# Minibinder design against a polyhydroxyalkanoic acid system protein

Target, a polyhydroxyalkanoic acid system protein from Hyphomicrobiales: MAETVTVNVPNKHTKLEARRRIEDGFGTVQEQIAGKGVQVDQMWSGDRLDFKAGAMGQNITGHLIVRDDDIHIEVDLPWILAKLSGGIKEKLTKGTQLLLDKK

Starting binder: DESEERADYFIAVLLFLAYLAQYEESGNAQEVYDELKEKGPDNELLLEFADEFFEEMKEIEKEQ

Computed backbone of the complex, before any changes:
């Protein structure tokens, strides 16, 4: 029992630049969670990034795909969090838009 | 407000997901909120997201 949040965010950058900005964001996350008992893991496969967020044994997983015209993002939510899906979708959309709009 | 501080939003979303994962294990929204507030990153947007989460999960827990 799970719900997938799906978001598509317009991308005005090259795929390489968009990927760089996404990687920088994940790098900052790594710095902020150091020693906090949670983790965010990522793995690139071409234009696809798979990620996990959480702690050992309990993770929220998802992936994003860098495309020419947009960034496609999916997050798999456990059923107990399904009512948060709209809020998470909005946050992902806004957060990714701002990341790509950063000067 | 179109400046650099808005870029932290993406980071805060990822941090938020990491702490939400702990809710699935604990089943206790207050516990996750307290952990985040006491020991989590000093990230103002993350704390705002946590406030929303706590209010929403209180409603969900009443329905359980």
């Amino acid at each position: 029992m799970a719900e997938t949040v799906t978001v598509n965010v317009p991308n005005k950058h090259t795929k390489l630049e968009a990927r760089r900005r996404i990687e920088d964001g994940f790098g900052t996350v790594q710095e902020q969670i150091a020693g906090k008992g949670v983790q965010v893991d990522q793995m690139w496969s071409g234009d696809r990034l798979d990620f996990k967020a959480g702690a050992m044994g309990q993770n929220i997983t998802g992936h994003l795909i860098v495309r020419d015209d947009d960034i496609h993002i999916e997050v798999d939510l456990p059923w107990i969090l399904a009512k948060l899906s709209g809020g998470i979708k909005e946050k992902l959309t806004k957060g990714t838009q701002l990341l790509l709009d950063k000067k | 407000d179109e400046s650099e501080e808005r870029a932290d939003y993406f980071i805060a979303v990822l941090l938020f997901l990491a702490y939400l994962a702990q809710y699935e294990e604990s089943g206790n929204a207050q516990e996750v909120y307290d952990e985040l507030k006491e020991k989590g990153p000093d990230n103002e947007l993350l704390l705002e997201f946590a406030d929303e989460f706590f209010e929403e999960m209180k409603e969900i827990e009443k329905e359980q």

None of these binders was made or assayed, so all structures and binding effects are predictions.

Variant 1. L17S+E52L came out behind the starting design in the prediction and was dropped. In the binder's first helix, Leu17 had lain against target Ile60, Val75 and Ile88, whereas the small, polar serine reached only Ile60. In the third helix, Leu52 gave up the glutamate's salt bridge to target Lys91, and the binder shifted on the target. Either loss could have been responsible.

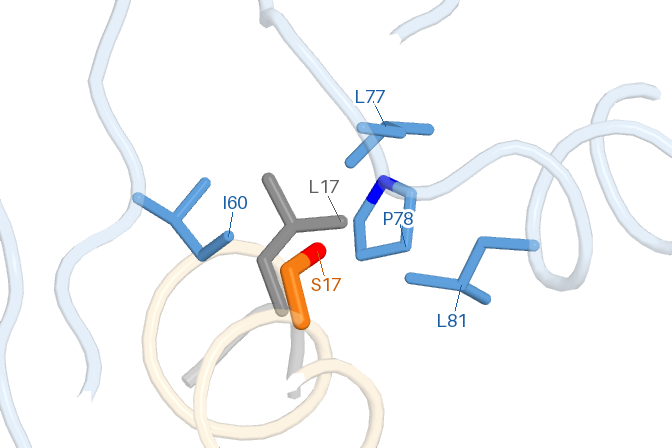
L17S near target Ile60, Leu77, Pro78 and Leu81, with the old binder overlaid on the new pose, the old side chain gray, the new one orange and target residues blue. The close-ups each come from a single predicted structure, whose polar contacts are dashed; the discussion ignores those that don't recur across predictions.

Variant 2. Q22E+I60A left predicted binding about level with the starting design, which remained the running best. Binder Gln22 had only grazed the target, while Glu22 lay against target Met56 and hydrogen-bonded to Gln58. Shortening binder Ile60 removed its contact with target Lys83, and binder Glu63 lost its salt bridge to that lysine. The gains and losses may have canceled.

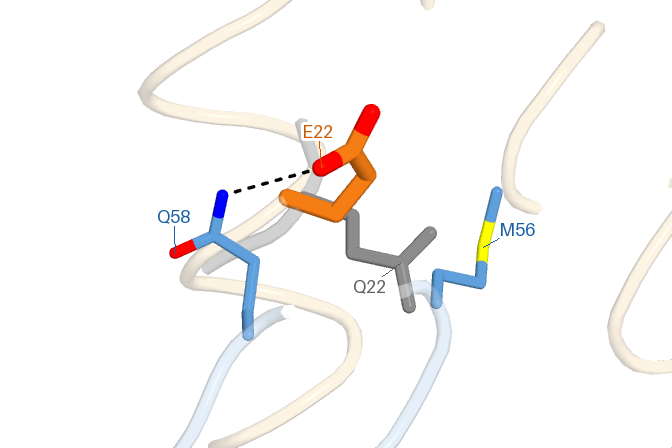
Q22E with target Met56 and Gln58, the old binder overlaid on the new pose.

Variant 3. I11R was predicted to improve binding and became the running best. Binder Ile11, in the first helix, had rested on target Thr28 and Val29. Arginine kept these contacts and added a hydrogen bond to Thr28. The site probably suited a long side chain that could cover the valine while offering a polar tip to its neighbors.

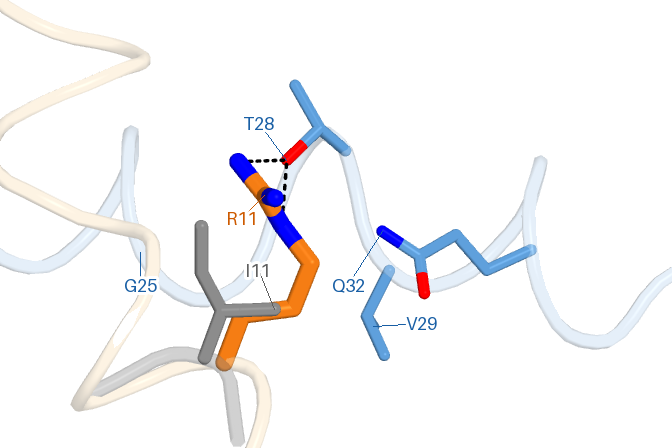
I11R with target Gly25, Thr28, Val29 and Gln32.

Variant 4. S3D+A7L was computed to be favorable, and both edits were carried forward. Near the start of the first helix, binder Ser3 had made no lasting contact and Ala7 had only brushed the target. Asp3 met target Lys102 and hydrogen-bonded to the backbone of Lys103, while the larger Leu7 reached Gly25 and Lys102. An acid beside this lysine-rich tail and fuller packing could each have helped.

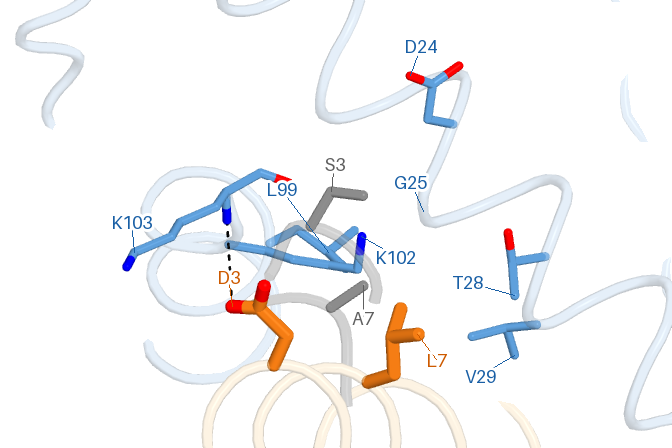
S3D and A7L with target Asp24, Gly25, Thr28, Val29, Leu99, Lys102 and Lys103.

Variant 5. R11E+Q22E made little difference to the prediction and was not kept. In the running best, binder Arg11 now touched target Val29 and Ile33 and hydrogen-bonded to Gln32. Glutamate did the same and added a salt bridge to Lys36, while binder Glu22 sat more loosely on target Ala55 and Met56 than glutamine had. The tolerated charge reversal suggested that reach and polarity mattered more at position 11 than positive charge.

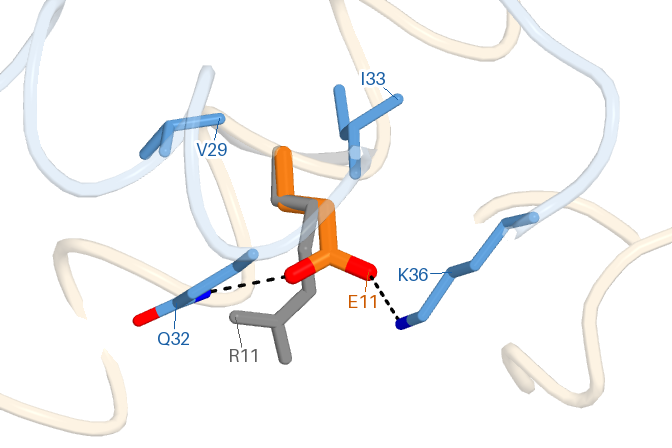
R11E with target Val29, Gln32, Ile33 and Lys36.

Variant 6. R6K+Y23F came out ahead in the prediction and replaced the running best. Binder Lys6 kept the arginine's contacts with target Leu98 and Lys102 but not Asp101. At the far end of the same helix, Phe23 stayed on target Leu81 and lost the tyrosine's contact with Ile80. Elsewhere, binder Asp8 gained a hydrogen bond to target Gln32. Removing a hydroxyl beside a leucine may have helped, but the contacts did not clearly explain the gain.

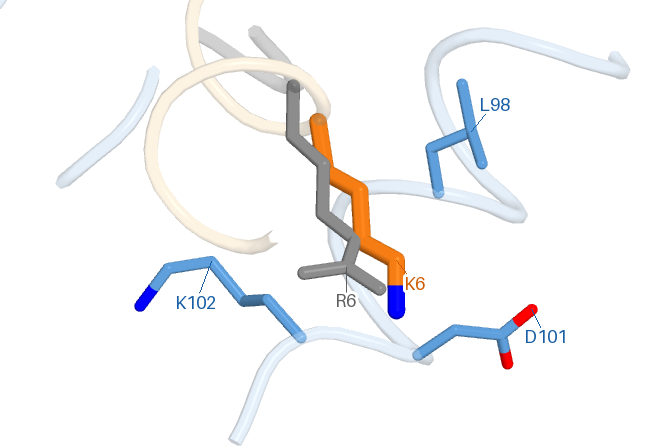
R6K with target Leu98, Asp101 and Lys102.

Variant 7. F10P+E59L was predicted to impair binding severely and was discarded. Binder Phe10 had spanned two target helices, touching Gly25 and Phe26 on one and Gly95 and Leu99 on the other. Proline reached only the latter pair, and it also lacks the backbone NH that a helix needs. Binder Glu59 had only skimmed target Lys83, and leucine made no lasting contact, so F10P was the likelier cause.

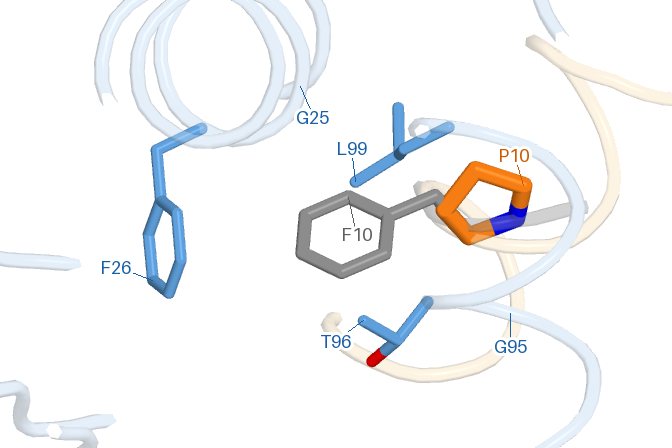
F10P with target Gly25, Phe26, Gly95, Thr96 and Leu99.

Variant 8. K6F+Y9W+F53L fell far behind the running best in the prediction and was dropped. The new binder rings widened their contacts, Phe6 adding target Leu99 and Trp9 adding Lys91. In the third helix, Leu53 kept target Leu84 but lost the phenylalanine's contacts with Gly87 and Lys91. Binder Asp3 and Asp8 also lost their hydrogen bonds to the target. The bulkier rings may have displaced the first helix, or the smaller leucine may have weakened its support.

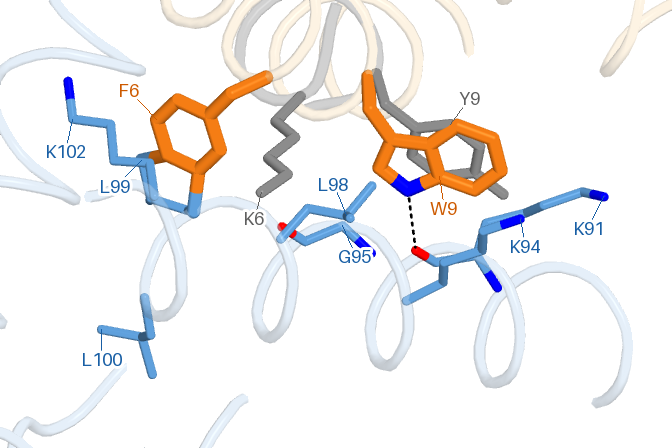
K6F and Y9W with target Lys91, Lys94, Gly95, Leu98, Leu99, Leu100 and Lys102.

Variant 9. F49E was computed to be strongly unfavorable and was not kept. Binder Phe49, in the third helix, had lain against target Lys91. Glutamate retained that contact and added a salt bridge, but the binder's loop residues Pro41 and Asn43 lost hold of target Gln32. The ring probably also supported the binder's own core, a role that a charged side chain would fill poorly.

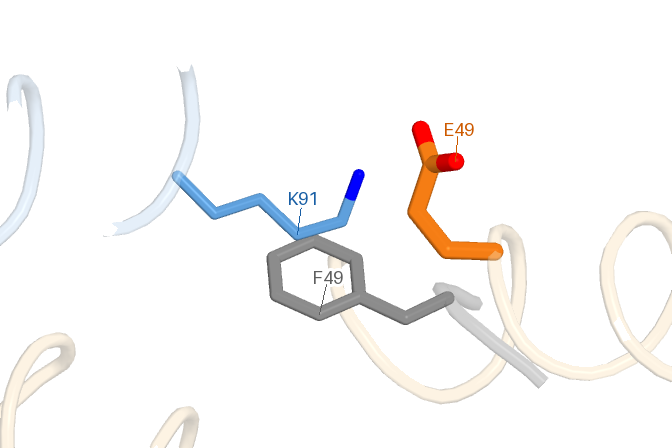
F49E with target Lys91, the old binder overlaid on the new pose.

Variant 10. E24A+E25A+L36M was predicted to improve binding and became the running best. At the end of the first helix, binder Glu24 had touched target Pro78 and Ile80 and hydrogen-bonded to Gln58. Ala24 gave up that bond and sat against Pro78 and Leu81, while Ala25 kept its predecessor's contact with Gln58. Binder position 36, in the second helix, made no lasting target contact before or after. Removing charge beside a largely nonpolar patch may have helped, though no edit was tried alone.

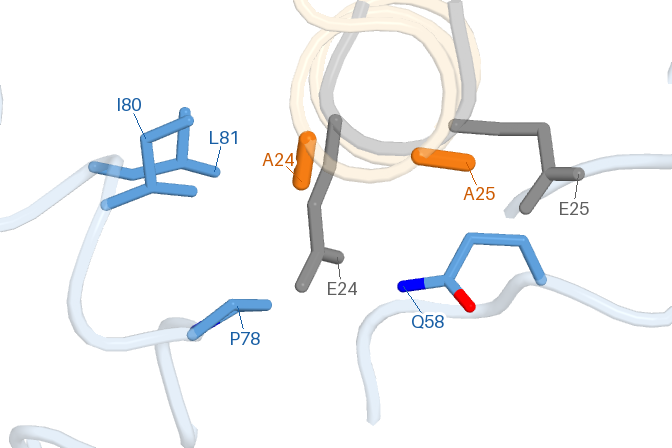
E24A and E25A with target Gln58, Pro78, Ile80 and Leu81.

Variant 11. P41K+D42E came out far behind in the prediction and was discarded. Both edits lay in the loop before the binder's third helix. Pro41 had rested on target Gln32 and Lys36, and Asp42 had grazed Gln32, but neither replacement stayed in contact. Lysine may have loosened a loop that proline had stiffened, and it brought a positive charge near target Lys36.

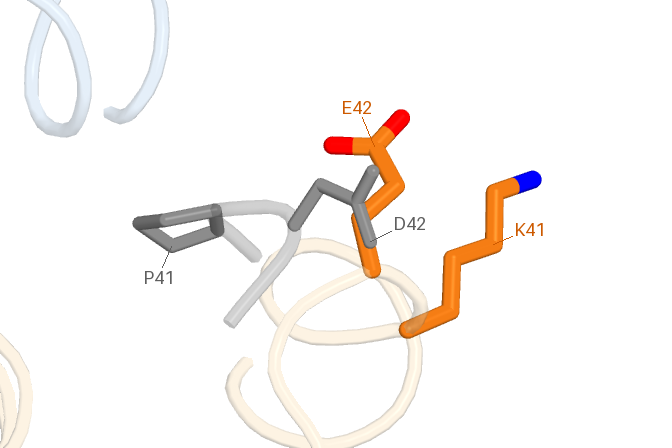
P41K and D42E, with the old binder overlaid on the new pose and no target residue near enough to draw.

Variant 12. D42E alone was computed to be about neutral, and the running best stood. Like aspartate, the slightly longer glutamate in the binder's loop only brushed target Gln32. This pointed to P41K as the main cause of the previous variant's predicted loss.

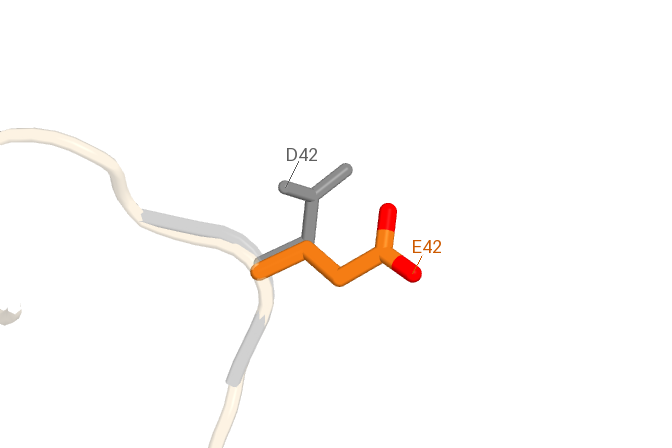
D42E, with no target residue near enough to draw.

Variant 13. Q22N+K39R+E63Q had little predicted effect on binding and was not adopted. The shorter binder Asn22 loosened the glutamine's contact with target Ala55, and Arg39 grazed target Lys36 as lysine had. Binder Gln63 replaced a salt bridge to target Lys83 with a hydrogen bond. These peripheral positions seemed to tolerate similar polar side chains.

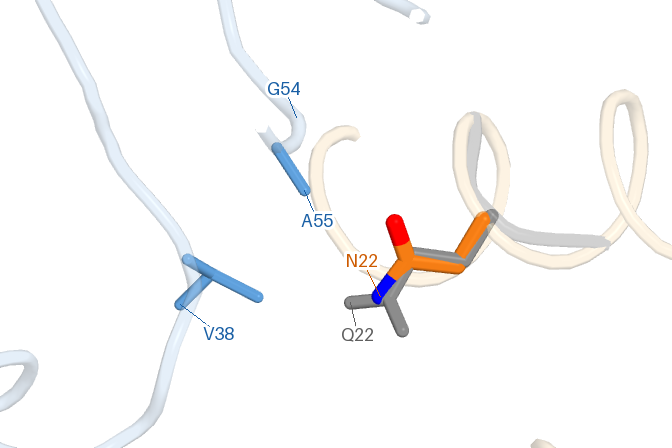
Q22N with target Val38, Gly54 and Ala55.

Variant 14. With K39A+E55P, binding was predicted to be sharply impaired, and the edits were dropped. Binder position 39 only skimmed target Lys36 before and after, and position 55 made no lasting contact either way. Elsewhere, binder Asp8 and Pro41 lost their contacts with target Gln32. A proline within the third helix could have distorted the binder's fold, though K39A might also have contributed.

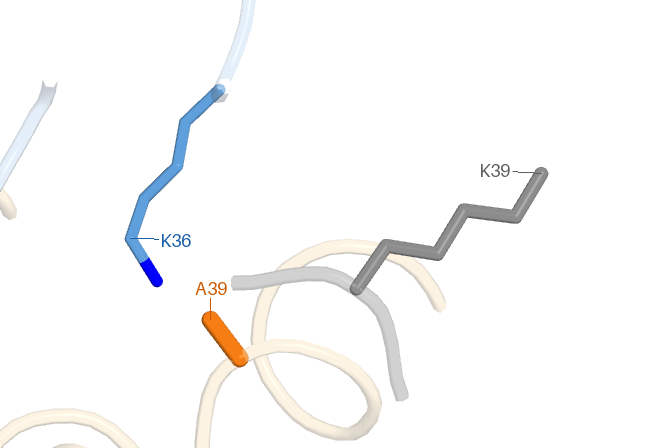
K39A with target Lys36, the old binder overlaid on the new pose.

Variant 15. D42E+E55P was computed to be highly unfavorable and was discarded. Binder Glu42 lost the aspartate's faint contact with target Gln32, and Pro55 stayed off the target. Further along the third helix, binder Glu56 and Ile60 came away from target Leu84 and Ile80, respectively. Since D42E alone had been neutral, the proline was the probable cause, presumably by disrupting that helix.

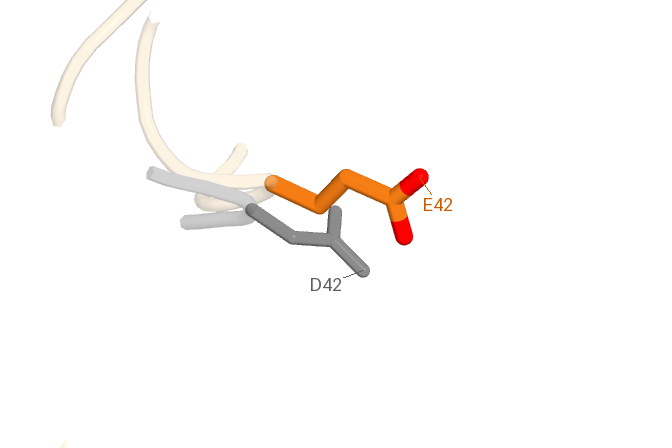
D42E in this variant, with no target residue near enough to draw.

Variant 16. F16L+N28K came out roughly even with the running best in the prediction and was not kept. Binder Phe16 had no lasting target contact by this stage, and leucine only grazed target Lys91. Loop position 28 of the binder stayed clear of the target with either residue. Leucine probably preserved enough nonpolar bulk within the first helix.

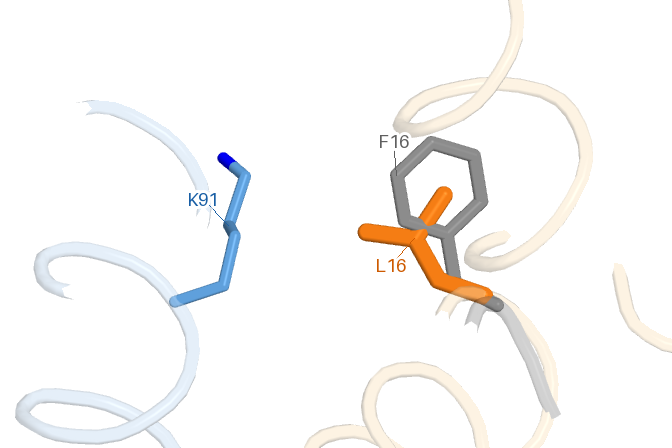
F16L with target Lys91.

Variant 17. D42E+L45A left predicted binding essentially unchanged and was not adopted. Binder Glu42 lost the faint contact with target Gln32, and position 45 in the third helix stayed off the target as either leucine or alanine. Binder Arg11 made new hydrogen bonds to the backbone of target Asp24 and Gly25, perhaps offsetting the lost bond between binder Asp8 and target Gln32.

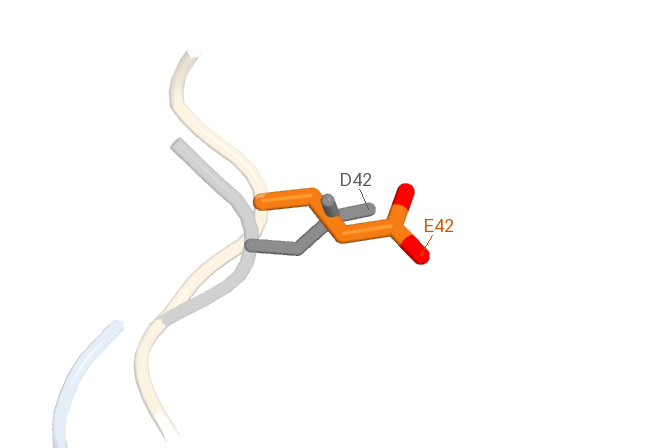
D42E in this variant, with no target residue near enough to draw.

The best design overall was variant 10, which carried S3D+R6K+A7L+I11R+Y23F+E24A+E25A+L36M. It came out far ahead of the starting design in the prediction, with a confidently modelled interface.

Final binder: DEDEEKLDYFRAVLLFLAYLAQFAASGNAQEVYDEMKEKGPDNELLLEFADEFFEEMKEIEKEQ

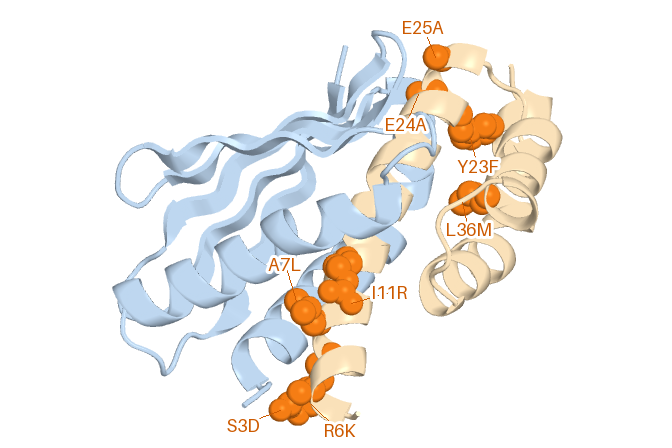
The final complex, with the target pale blue, the binder pale orange and the side chains that differ from the start shown as orange spheres.

The predictions favored a binder whose first helix laid nonpolar side chains along the target. Binder Phe10 bridged target Phe26 and Leu99, Val13 met Leu92, Leu14 covered Phe26 and Val29, and Leu20 met Leu84 and Ile88. At one end of this helix, the favored combination was an aspartate at binder position 3 and a leucine at 7, both near target Lys102. At the other, it was Phe23 with small, uncharged residues at 24 and 25, beside target Leu81, Pro78 and Gln58. Binder position 11 suited a long polar side chain over target Val29, apparently of either charge.

Outside that helix, the predictions favored keeping binder Phe49 against target Lys91 and probably Pro41 beside target Gln32 and Lys36, while binder positions 22 and 42 tolerated the polar replacements tried. They weighed against prolines within the helices and against trading Phe49 for an acid, even with a new salt bridge. Also disfavored were a serine at binder position 17 combined with loss of the Glu52 salt bridge, and larger aromatics at 6 and 9 combined with a smaller residue at 53.